# Shaping a minibinder against a bacterial OsmC-like protein

A phenylalanine near the end of the target chain marked this site on a bacterial OsmC-like protein, beside a hydrophobic patch and an exposed strand edge. A 90-residue minibinder paired its first strand with that edge and laid its second helix across the patch.

Target sequence: MSMSKSNIRRYEAKAQTTNTFGRVLCSCRNHHFIVDGPVQNGCPGEEVTPGEYFLAGIAACGVELLQVLAHQEETHLKSVNVDIAGEMDRSSPIHPEFTLFNSIRLKFRLEGVSIDRGQQLVESFKGR

Starting binder: GLSAIIEREVDGNLLYALAEKAGREVDSPEYMFRLFKAFLFTGVTNEELEEILKKADNAEEIKAELRKVLEAKGHSEEQIQAVTSLFNPQ

All structures and outcomes here were computed, and none was checked by experiment. Each variant carried substitutions in the binder and was compared with the template, the best design up to that point.

## The paired strand and the second helix

The variant combining L2H, F36H and Q79V was predicted to lose affinity. In the template, L2 had rested on target G112 and V113, F36 on target S103 and I104, and Q79 had hydrogen-bonded to the target backbone at S124 and F125. The variant could not be placed reliably, and no single substitution could be blamed.

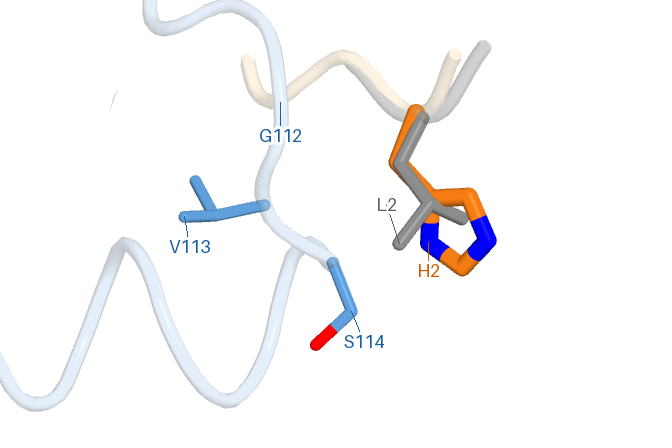
L2H beside target G112, V113 and S114, with the old side chain gray, the new one orange and the target blue. These views use one predicted model apiece and draw its polar contacts as dashes; the text follows the consensus of the predictions, so the two can differ.

Computed for I6F, in the strand: essentially unaltered binding. The ring kept isoleucine's contacts and also reached target L110 and V122, but binder R8 lost its salt bridge to target E123. Gains and losses may have cancelled, and I6 stayed.

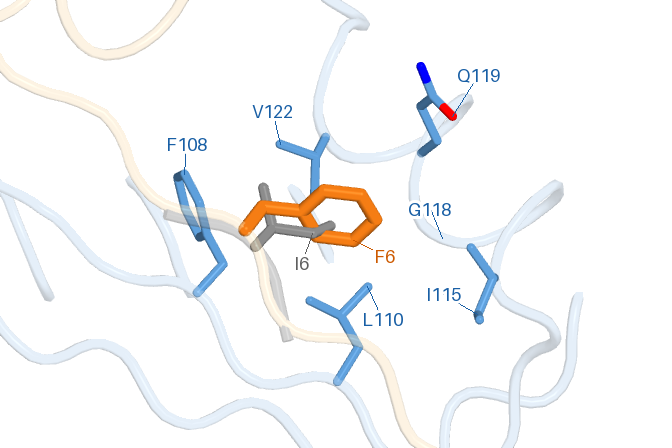
I6F among target F108, L110, G118, Q119 and V122.

In silico, K37E raised affinity. Lysine in the second helix had lain against target C61 and F125, whereas glutamate formed a salt bridge with target R128. A negative charge probably suited the neighborhood of that arginine better than a positive one. This variant became the template.

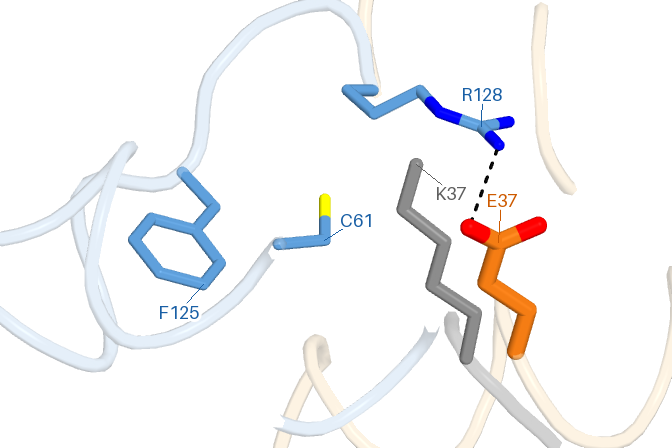
K37E with target C61, F125 and R128.

## The second helix and the binder's loops

By the model's reckoning, the variant with D27Q, M32E and H75K was a stronger binder than the template. Glutamate 32 kept methionine's contact with target L100, reached F54 and hydrogen-bonded to the backbone of F101. In the binder's loops, residue 27 still only grazed the target, while K75 turned a glancing contact with target E123 into a salt bridge and a hydrogen bond to its backbone. Binder Y16 and V26 shifted from target H95 to L100. The new polar bonds plausibly helped, though no substitution was tested alone. All three were carried forward.

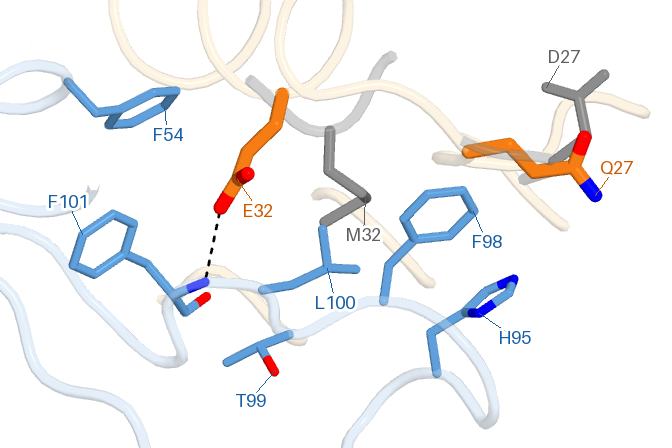
M32E and D27Q near target F54, H95, F98, L100 and F101.

The F33Y variant was predicted to keep about the template's affinity. The ring still lay on target F54, G57 and I58, and its hydroxyl bonded to the G57 backbone. That bond may only have repaid the cost of removing the hydroxyl from water. F33 was retained.

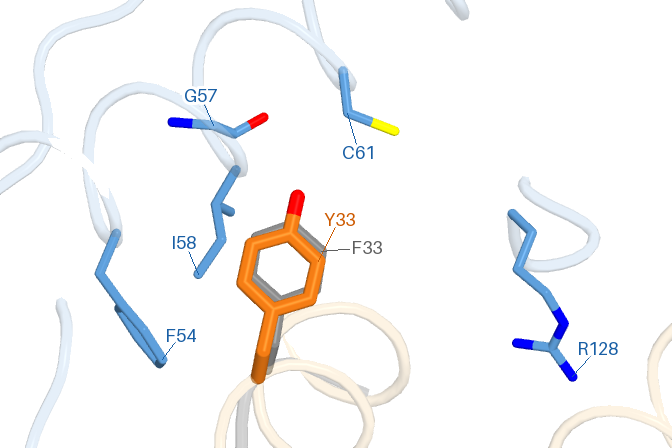
F33Y against target F54, G57, I58 and C61.

## The hydrophobic patch beside target F125

Computed for F41I: much weaker binding. Phenylalanine had reached from the second helix to target G62, F108 and F125, and with isoleucine no dependable complex emerged. Hydrophobicity alone seemed insufficient, perhaps because a shorter, branched side chain could not fill the ring's space.

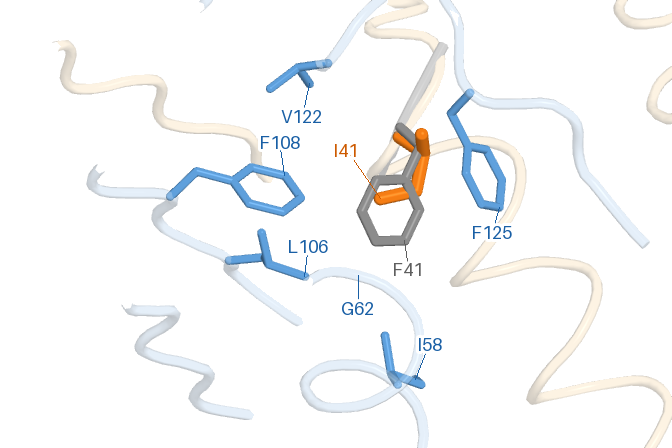
F41I among target I58, G62, L106, F108 and F125.

In silico, R8Q, F41Q and A82L together lowered affinity sharply. They removed the charge paired with target E123 and the ring beside target F125, and enlarged a residue that had only brushed target K126. The binding mode was uncertain. Loss of the ring was a likely contributor, given F41I, but was not isolated here.

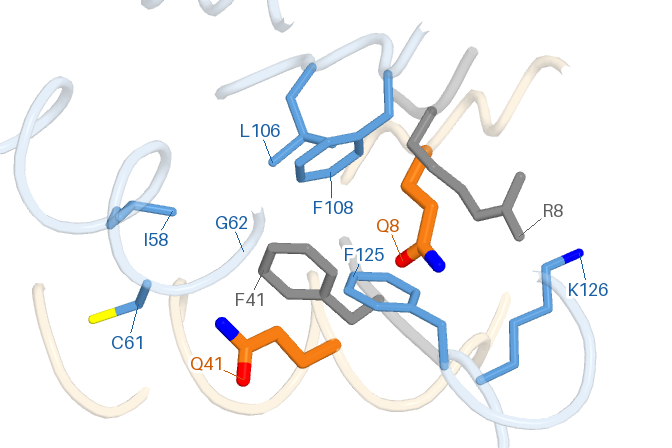
F41Q and R8Q with target G62, L106, F108 and F125.

By the model's reckoning, the F41E variant was a far weaker binder than the template. It had no trustworthy placement. Glutamate presumably gave up the aromatic packing and also brought a charge into nonpolar surroundings. The template kept F41.

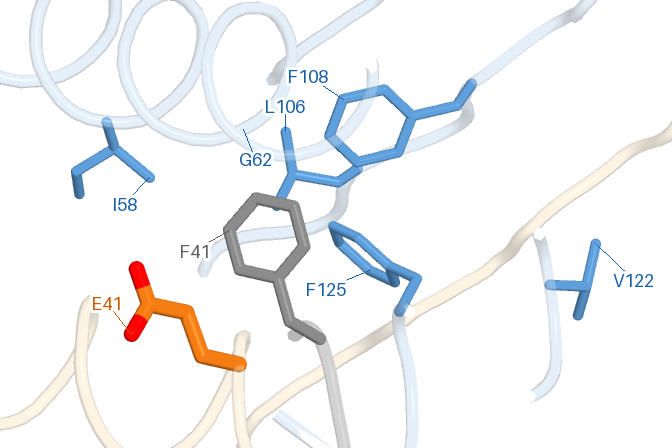
F41E among target I58, G62, F108, V122 and F125.

## Along the strand edge

The variant with I6A, E9G and E78A was predicted to lose much of its affinity. Alanine 6 kept the backbone bond to target F108 and the contact with V122, but no longer packed against F108, G118 or Q119. Glycine 9 scarcely met target R105, and alanine 78, in the fifth helix, gave up a salt bridge to target K126. Binder R8 also lost its bridge to target E123. Any of these losses, or glycine's flexibility, could have mattered.

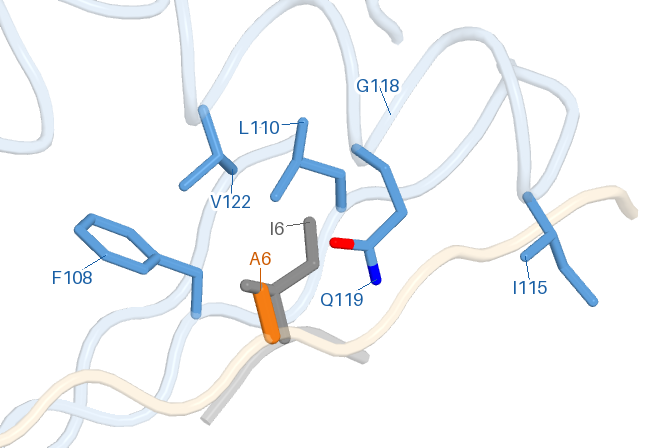
I6A facing target F108, G118, Q119 and V122.

Computed for V10S: weaker binding. The backbone hydrogen bond to target I104 persisted, so the contacts did not explain the decline. One possibility was that valine, which favors strands, held this segment in shape better.

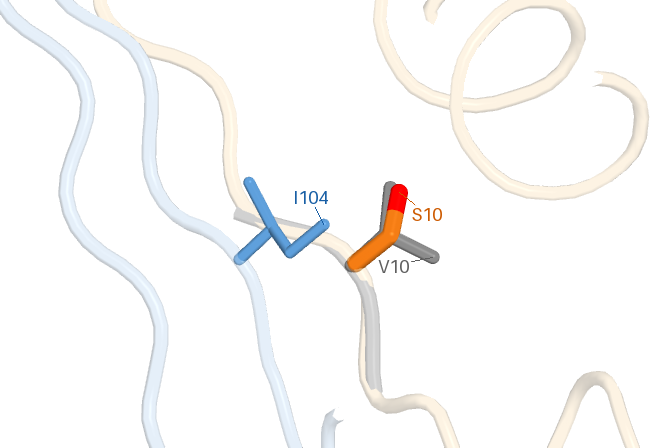
V10S beside target I104.

In silico, R8K raised affinity. Lysine preserved arginine's backbone bond to target L106 and salt bridge to E123, and added packing against V122 and E123. Binder F41 gained a backbone bond to target F125, although some contacts elsewhere lapsed. The slimmer side chain may have fitted more closely against the target helix, and K8 entered the template.

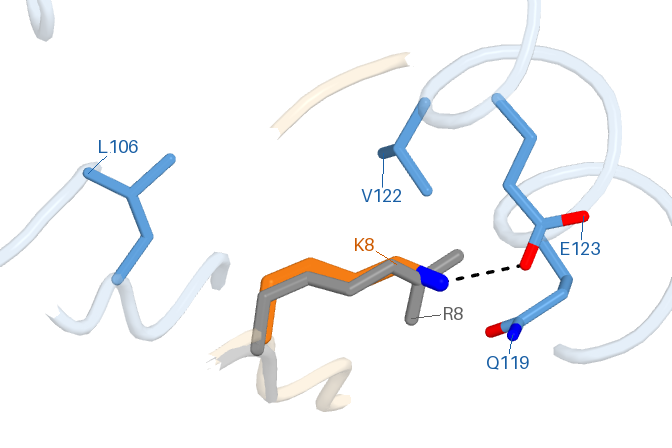
R8K with target L106, Q119, V122 and E123.

## Around target R128 and R105

By the model's reckoning, the E37A variant was a far weaker binder than the template. Glutamate had packed against target C61, F125 and R128 and formed a salt bridge with the arginine, while alanine merely skimmed F125. Together with K37E, this suggested that the acid was useful in itself, beyond the removal of lysine's charge.

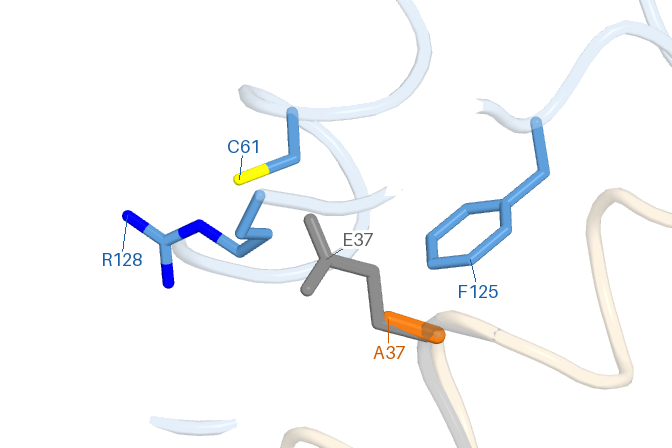
E37A near target C61, F125 and R128.

The variant with S3K, E9D and V10L was predicted to lose a great deal of affinity. In the template's strand, S3 had been only lightly engaged, E9 had formed a salt bridge with target R105, and V10 had paired with target I104. With no credible complex to inspect, their effects could not be separated.

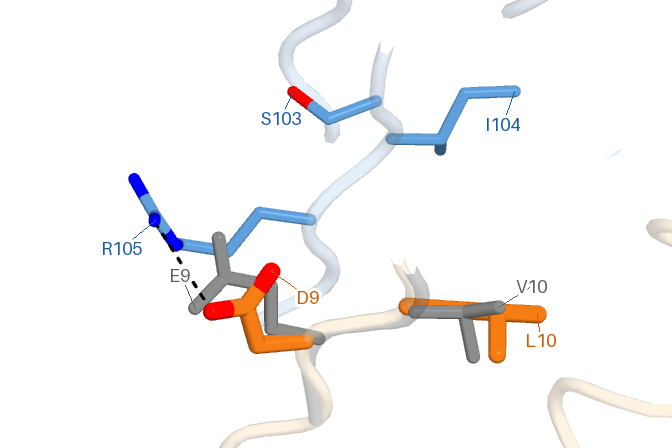
E9D and V10L along target S103, I104 and R105.

Computed for E9D alone: much weaker binding. Aspartate still touched target R105 but lost the salt bridge, and binder E37 stopped packing against target R128. Being one methylene shorter, the acid apparently could not place its charge well. This substitution might therefore have sufficed for the preceding decline.

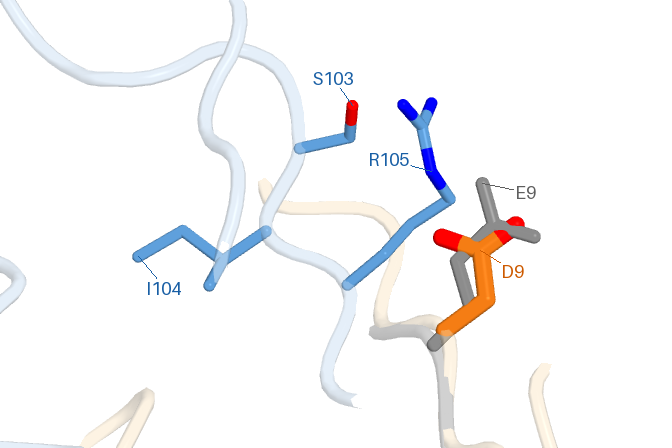
E9D opposite target S103, I104 and R105.

In silico, R34S left affinity about the same. Arginine at this second-helix position had made no lasting contact, while serine hydrogen-bonded to target R128. Competition from water may have made that bond worth little, and R34 stayed.

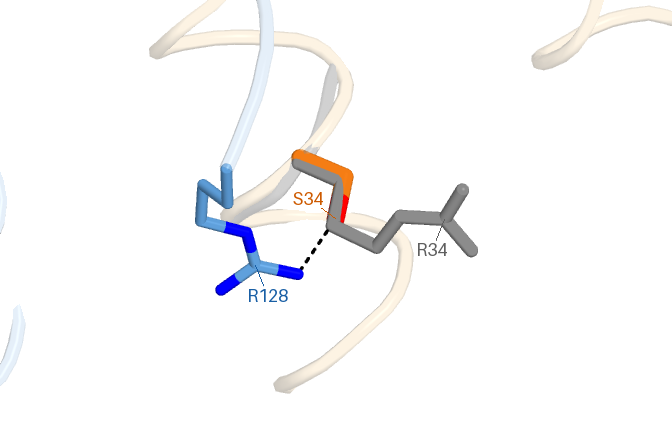
R34S beside target R128.

## Side chains of the strand and helix

By the model's reckoning, the variant with A4M, E7A and A38L was a far weaker binder than the template. A4 had sat against target I115, E7 against target K107 and A38 against target F125. Larger residues may have crowded the alanine sites, or the acid may have been missed, but the modelled complex was too uncertain to tell.

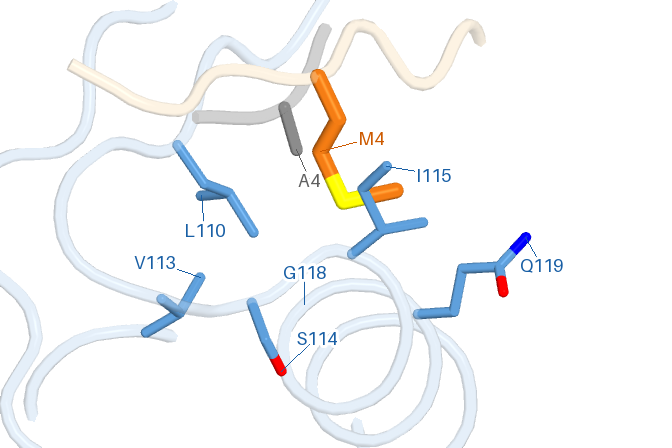
A4M near target L110, V113, I115 and G118.

## The whole interface

The best design carried R8K, D27Q, M32E, K37E and H75K. Its interface was modelled with confidence, and it was predicted to bind far better than the starting binder.

Final binder: GLSAIIEKEVDGNLLYALAEKAGREVQSPEYEFRLFEAFLFTGVTNEELEEILKKADNAEEIKAELRKVLEAKGKSEEQIQAVTSLFNPQ

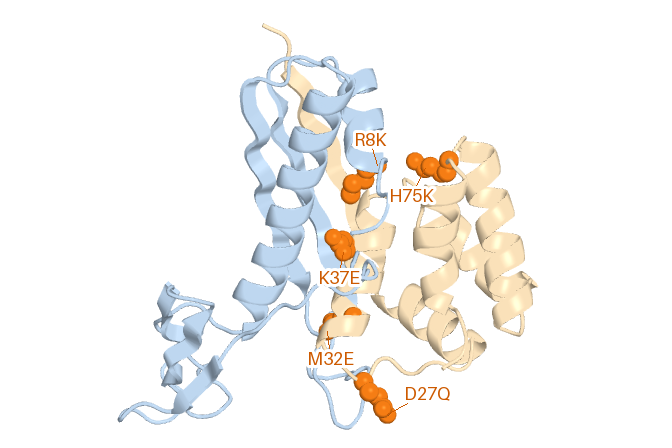
The final complex, with the target pale blue, the binder pale orange and the substituted side chains as orange spheres.

The predictions favored a binder strand paired along target I104 to L110, with a substantial hydrophobic residue at position 6, lysine at 8 for target E123, glutamate at 9 for target R105, and valine at 10. In the binder's second helix, they favored phenylalanine at 41 against target F108 and F125, and glutamate at 37 for target R128, while phenylalanine or tyrosine served at 33. Binder Q27, E32 and K75 were favored as a group.

The predictions argued against replacing the ring at 41 with a branched or polar side chain, shortening the glutamates at 9 and 37, and putting serine at 10. Extra contacts alone, as at binder positions 6, 33 and 34, brought no clear computed gain.